# Mutating a nanobody against a Streptomyces HNH nuclease domain-containing protein

The target was an HNH nuclease domain-containing protein from Streptomyces.

Target sequence: MPMGNAVSGVKKRRRRRPAGWLSRREYAVKRRCEEWGVPYETVSRAKVFNRDGWICQLCGQPIDRVIRFPKPLSKSLDHIVPLSHGPGTPGHVLSNCQAAHLGCNSSKGNRV

Starting nanobody, numbered sequentially along the chain: QVQLQESGGGLVQAGGSLRLSCAASGSTSNINSRGWYRQAPGKQRELVAHSPSGRPSLYADSVKGRFTISRDNAKNTVYLQMNSLKPEDTAVYYCNAVVREASGRFVSYWGQGTQVTVSS

Backbone model:
């Protein structure tokens, strides 16, 4: 079991996937993408939050990185088009991800 | 497009006070909120204070009761009053404006930063 620390992967297409780089969170998202039949690629959460300036894209208020799960104001990665919308949606890709508060994301549910 | 210019940084002894200013220019009518962030050497930029339009200000726990954000809307300027300064407050302070674009996205604009150094 990788500890998120540097190993694994494995393919003819040399996309350079070390083992362990799929965090528990990324692994869970990959399984959800398979369930809904939508595209998956590994997305850096840091890249999403830094791109969005740590501003919740659902409410326009800052996300304080000191606030921890499961508080409603803690950070969350939102899919702009939810994965549950199924085939034809963008899936788990950088352009379909945005920064959001956990509570705002939960309140959005599977709406667009 | 919004441009932000900070002023008021400097060197101050622990226990002292300093007031930072941030003037906004350009397309300022769409500003959703104003804020102050800081970044110490080797650390990530962190929120200090945030002032959304028409709502109470928010503060980092480390500055509550010591720092106050305020606005002068006629001058398009936001201030950070910093009292009871500690050496741990030493950082580059950046002002921030959040604008809601026509697309519905929230985009941040930043000033160039002003150095605050608190000596013991």

All structures and binding effects here were computed rather than measured, and they may be mistaken.

## Trial 1

Introduced into the starting nanobody, the first reference, arginine 105 to serine and phenylalanine 106 to valine produced a large loss in predicted binding. In CDR3, Arg105 had formed a salt bridge with target Asp52, despite the like charge of target Arg51 nearby. Phe106 had rested on target Ile55, Gln57, Cys59 and Gly60, its backbone hydrogen-bonded to Gln57. The mutant could not be placed reliably on the target.

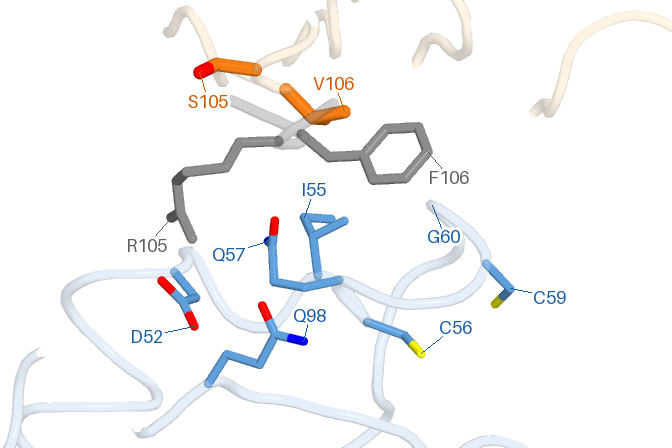
Arginine 105 to serine and phenylalanine 106 to valine, overlaid on the reference pose, with old side chains gray, new ones orange and target residues, including Asp52 and Gln57, blue. Each close-up shows one of several predicted models, with close polar atoms joined by dashes; the text counts only contacts that most of the models share.

## Trial 2

Given arginine 105 to threonine and phenylalanine 106 to serine, predicted binding dropped steeply. No dependable pose emerged, plausibly because these small polar residues supplied neither a charge for target Asp52 nor much nonpolar surface for the adjoining loop.

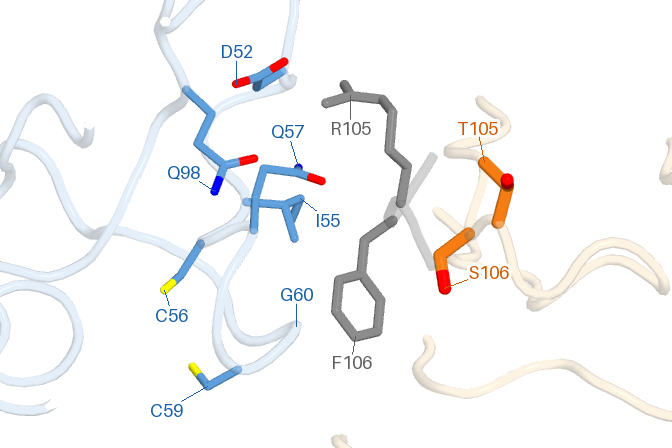
Arginine 105 to threonine and phenylalanine 106 to serine, overlaid on the reference pose beside target Asp52, Ile55 and Gln57.

## Trial 3

Proline 52 to serine was predicted to render the nanobody a far stronger binder. In CDR2, Pro52 had only leaned against target Gln61, whereas serine formed a hydrogen bond with it, and binder Arg55 also settled against that glutamine. A hydroxyl probably suited the polar amide better than a proline ring did. This design became the reference.

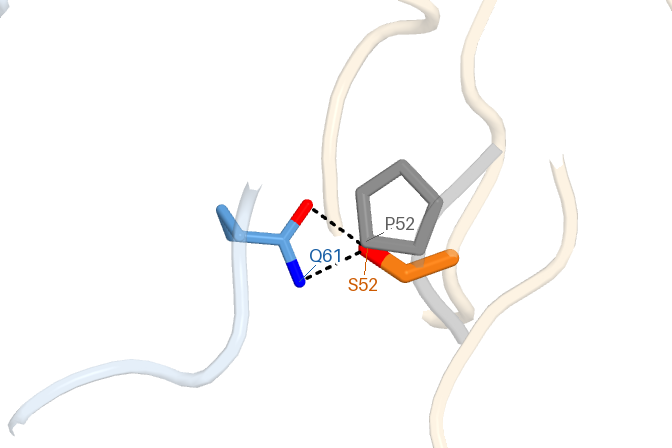
Proline 52 to serine beside target Gln61, with the old binder overlaid on the new pose.

## Trial 4

With serine 33 to tyrosine and arginine 55 to phenylalanine, computed affinity moved sharply downward. Ser33 in CDR1 had grazed target Gly60 and Gln61, and Arg55 had lain against the latter. The new rings may have crowded this loop, but the mutant's placement was too uncertain to tell.

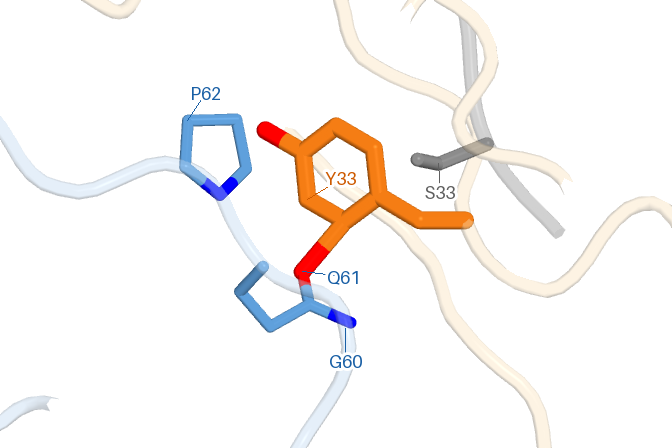
Serine 33 to tyrosine near target Gly60, Gln61 and Pro62.

## Trial 5

After glycine 54 to aspartate and serine 108 to proline, the nanobody was expected to bind more tightly. Asp54 in CDR2 brushed target Gln61, where glycine had made no lasting contact. Pro108 in CDR3 packed against target Ile55, which serine had scarcely reached. That nonpolar pairing offered a plausible explanation, although neither mutation was tested alone. Both were carried forward.

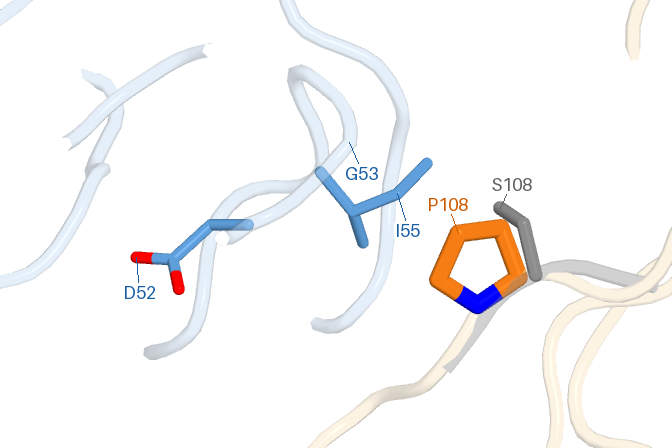
Serine 108 to proline near target Asp52, Gly53 and Ile55.

## Trial 6

Introduced into the reference, asparagine 32 to isoleucine, phenylalanine 106 to proline and proline 108 to serine produced a large loss in modelled binding. No reliable complex was found. Isoleucine could not reproduce the side-chain hydrogen bonding of Asn32, a CDR1 residue that had bonded to the backbone of target Gly60. Pro106 had no backbone NH to offer target Gln57, and Ser108 lacked the ring that had met target Ile55.

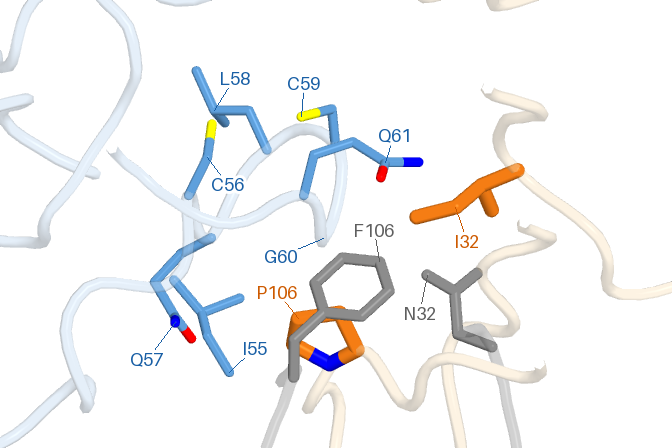
Asparagine 32 to isoleucine and phenylalanine 106 to proline near target Gln57 and Gly60.

## Trial 7

Given histidine 50 to leucine, arginine 105 to asparagine and phenylalanine 106 to glutamine, predicted binding dropped. The nanobody adopted a different pose, with Leu50 in CDR2 against target Cys59 and Gln61 instead of Pro62. Gln106 hydrogen-bonded to the backbone of target Gln57 and touched Gly60, but Asn105 found no stable partner. The missing salt bridge may have contributed to the loss.

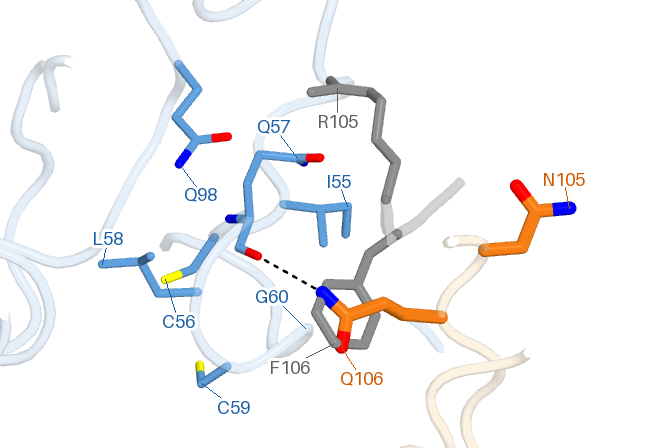
Arginine 105 to asparagine and phenylalanine 106 to glutamine near target Gln57 and Gly60.

## Trial 8

Serine 52 to threonine, aspartate 54 to tyrosine and phenylalanine 106 to asparagine were predicted to render the nanobody a far weaker binder. They added bulk beside target Gln61 and put a short amide where a hydrophobic group had covered the target loop. Without a trustworthy pose, the cause remained open.

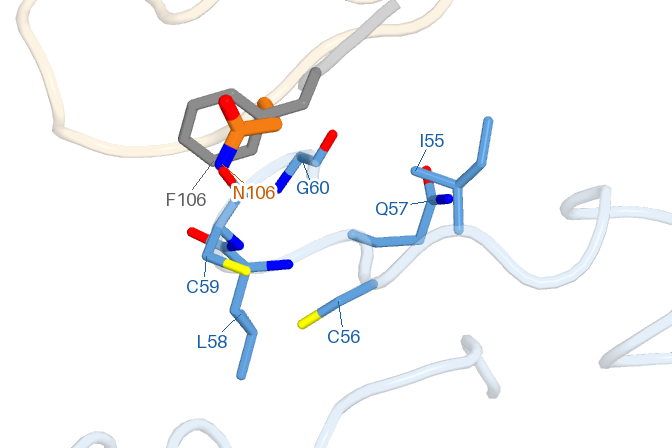
Phenylalanine 106 to asparagine near target Ile55, Gln57 and Gly60.

## Trial 9

With asparagine 32 to tryptophan and serine 52 to glycine, computed affinity moved downward. Trp32 lay on target Gly60 and hydrogen-bonded to the backbone of target Cys59 instead of Gly60. Gly52, lacking a hydroxyl, lost the bond to target Gln61. The new contacts apparently did not make up for the old ones.

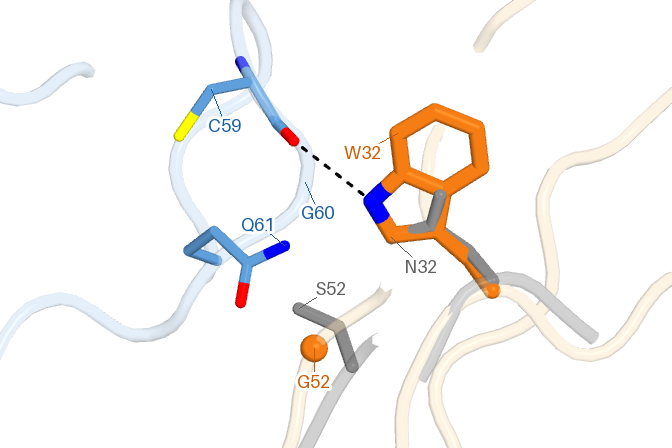
Asparagine 32 to tryptophan and serine 52 to glycine beside target Cys59, Gly60 and Gln61.

## Trial 10

After asparagine 32 to isoleucine alone, the nanobody was expected to bind more loosely. Ile32 still touched target Gly60 but no longer hydrogen-bonded to its backbone. Although framework Gln44 gained a contact with target Arg65, the result suggested that this stretch of target backbone preferred a polar partner.

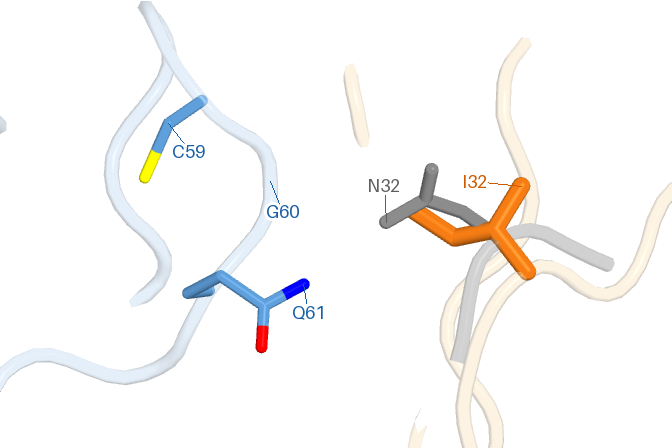
Asparagine 32 to isoleucine beside target Cys59, Gly60 and Gln61.

## Trial 11

Introduced into the reference, serine 52 to leucine, leucine 58 to arginine and valine 98 to asparagine produced a large loss in predicted binding. Binder Leu58 in CDR2 had rested on target Pro62, and Val98 in CDR3 on target Ile55. Both became polar while the hydrogen-bond partner of target Gln61 became nonpolar. Any of these mismatches could have explained why no clear pose was found.

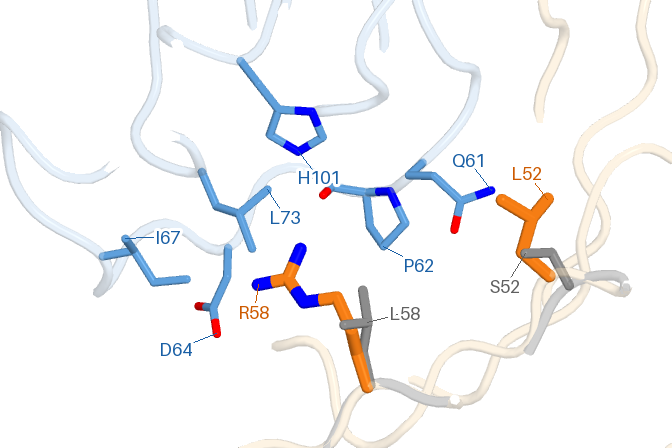
Serine 52 to leucine and leucine 58 to arginine, overlaid on the reference pose near target Gln61, Pro62 and Asp64.

## Trial 12

Given phenylalanine 106 to leucine and proline 108 to histidine, modelled binding dropped steeply. Both original residues had contacted target Ile55, so changing them together may have disturbed the packing there. The mutant could not be positioned with confidence.

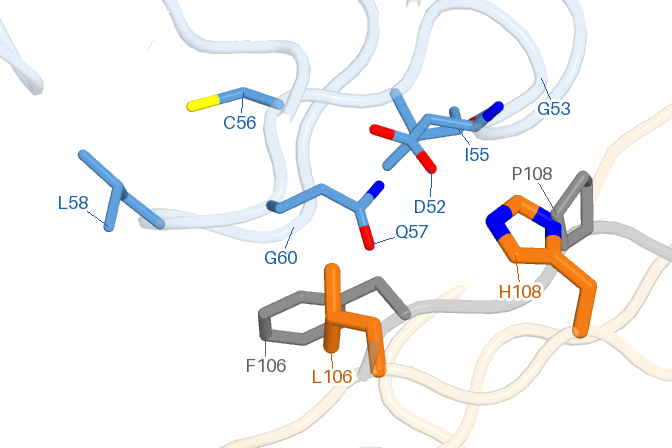
Phenylalanine 106 to leucine and proline 108 to histidine near target Ile55 and Gln57.

## Trial 13

Arginine 34 to methionine, alanine 102 to serine and phenylalanine 106 to leucine were predicted to render the nanobody a stronger binder. All three were carried forward. Leu106 kept the backbone hydrogen bond to target Gln57 and the packing on Gln57 and Gly60, but no longer reached Ile55 or Cys59. Binder Ser33 replaced Asn32 in bonding to the backbone of target Gly60, and Ser52 lost its bond to target Gln61. Framework Tyr37 and Leu47 gained contacts with target Pro62 and Asp64, respectively.

Positions 34 in CDR1 and 102 in CDR3 made no persistent contact before or after, so the contacts did not reveal which mutation helped. The tolerance of Leu106 cast suspicion on His108 in trial 12, although the backgrounds differed.

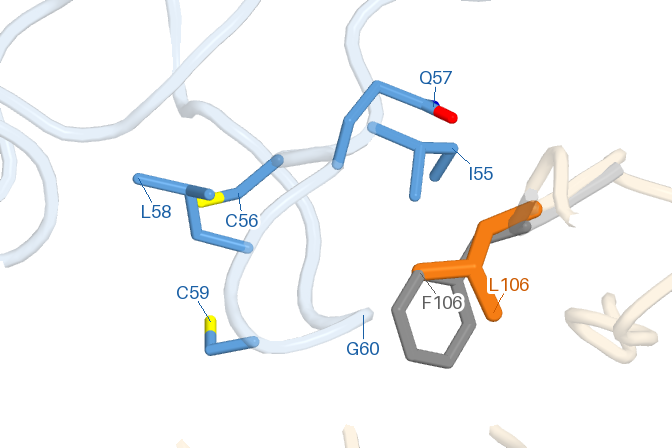
Phenylalanine 106 to leucine near target Ile55, Gln57, Cys59 and Gly60.

## Trial 14

With histidine 50 to threonine, proline 56 to phenylalanine and proline 108 to leucine, computed affinity moved sharply downward. The pose changed: position 50 shifted from target Pro62 to Gln61, and position 108 from target Ile55 to Pro62. In CDR2, where proline had grazed target Gln61, Phe56 reached target Gly103, Cys104 and Ser107. These contacts seemed a poor substitute for the previous fit.

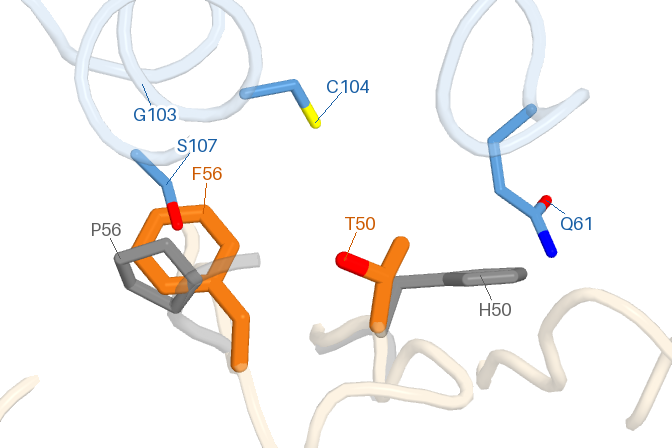
Histidine 50 to threonine and proline 56 to phenylalanine near target Gln61 and Cys104, with the old binder overlaid on the new pose.

## Trial 15

After histidine 50 to phenylalanine, the nanobody was expected to bind far more loosely. Phe50 retained target Pro62 and added Gln61, and binder Ser52 regained its hydrogen bond to that glutamine, but Leu106 left target Gly60. These changes did not readily explain so large a loss. Histidine's smaller, polar ring may have fitted better.

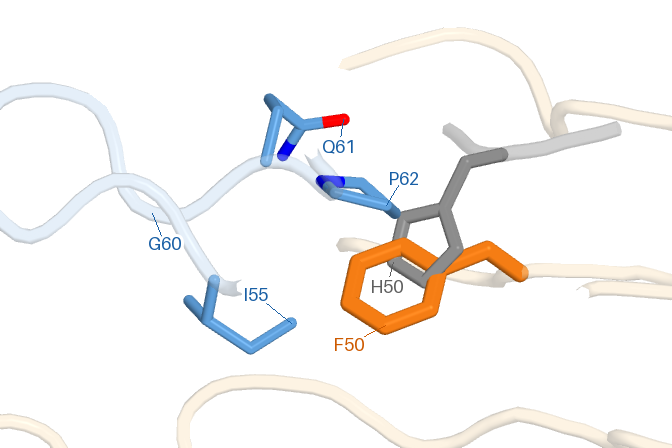
Histidine 50 to phenylalanine near target Gln61 and Pro62.

## Trial 16

Introduced into the reference, serine 51 to asparagine, arginine 105 to leucine and proline 108 to arginine produced a large loss in predicted binding. No credible pose remained. Ser51 in CDR2 had only skimmed target Gln61, so likelier causes were removing the salt bridge to target Asp52 or placing a charge by target Ile55.

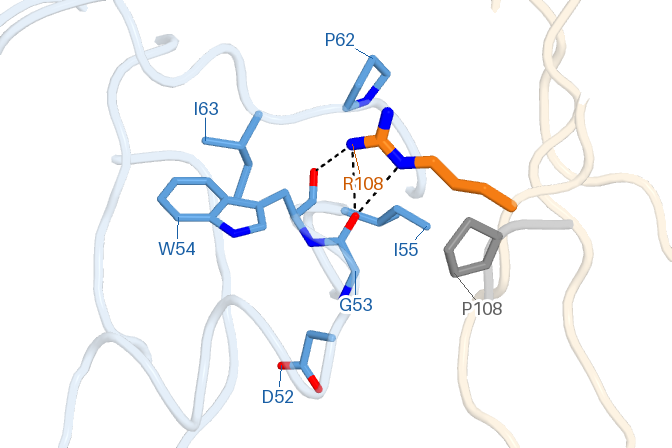
Proline 108 to arginine near target Asp52, Ile55 and Pro62.

## Trial 17

Given leucine 58 to phenylalanine and valine 98 to serine, modelled binding dropped steeply. In the reference, binder Leu58 lay against target Gln61, and Val98 against target Ile55 and Gly60. The mutant's pose was uncertain, as in trial 11, suggesting that at least one of these aliphatic side chains mattered.

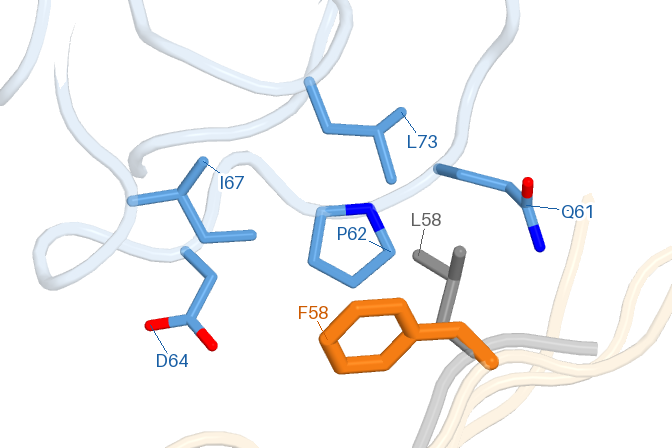
Leucine 58 to phenylalanine, overlaid on the reference pose near target Gln61, Pro62 and Asp64.

## Trial 18

Arginine 55 to histidine and arginine 105 to glutamate were predicted to render the nanobody a far weaker binder. Arg55 had rested on target Cys59, and Arg105 had paired with target Asp52. Glutamate would be expected to repel that aspartate, but no reliable pose was available to check this.

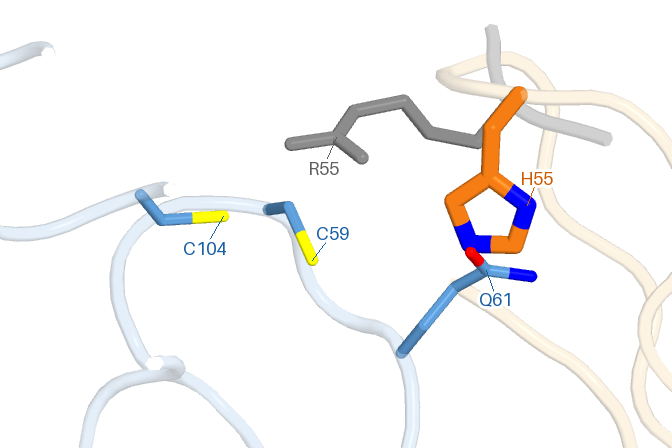
Arginine 55 to histidine, overlaid on the reference pose near target Cys59, Gln61 and Cys104.

## Trial 19

With serine 51 to leucine and proline 56 to histidine, computed affinity moved downward. Leu51 hardly touched target Gln61, like the serine before it, while the backbone of His56 gained a hydrogen bond to that residue. Binder Arg55, however, lost contact with target Cys59, perhaps because CDR2 had changed shape.

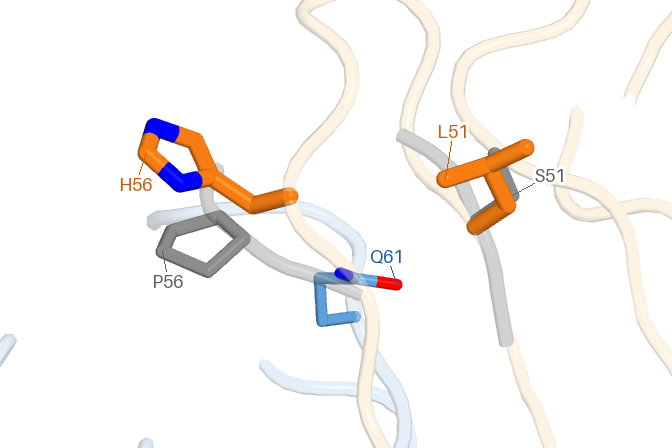
Serine 51 to leucine and proline 56 to histidine beside target Gln61.

## The final design and its lessons

The best design came from trial 13 and was predicted to bind far better than the starting nanobody. It carried Met34, Ser52, Asp54, Ser102, Leu106 and Pro108 as its new residues.

Final sequence: QVQLQESGGGLVQAGGSLRLSCAASGSTSNINSMGWYRQAPGKQRELVAHSSSDRPSLYADSVKGRFTISRDNAKNTVYLQMNSLKPEDTAVYYCNAVVRESSGRLVPYWGQGTQVTVSS

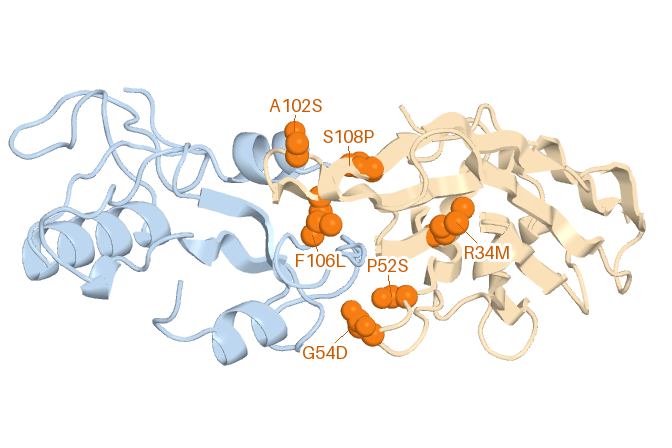
The final complex, with the target pale blue, the binder pale orange and side chains that differ from the start as orange spheres.

The predictions favored a binder that covered the target from Asp52 to Asp64. In CDR3, that meant a positive Arg105 for target Asp52, compact nonpolar Val98 and Pro108 on target Ile55, and a hydrophobic leucine or phenylalanine at 106 whose backbone could bond to target Gln57. The backbone of target Gly60 was best served by a polar partner, Asn32 or Ser33. Target Gln61 favored a small, polar Ser52, with binder Leu58 alongside, while Tyr37, Leu47 and His50 enclosed target Pro62 and Arg55 rested on target Cys59.

Single mutations argued against isoleucine at binder position 32, phenylalanine at 50 and proline at 52. Combined mutations argued, less directly, against removing the positive charge at 105, placing polar residues at 98 or 106, and adding bulk at 33, 52 or 108.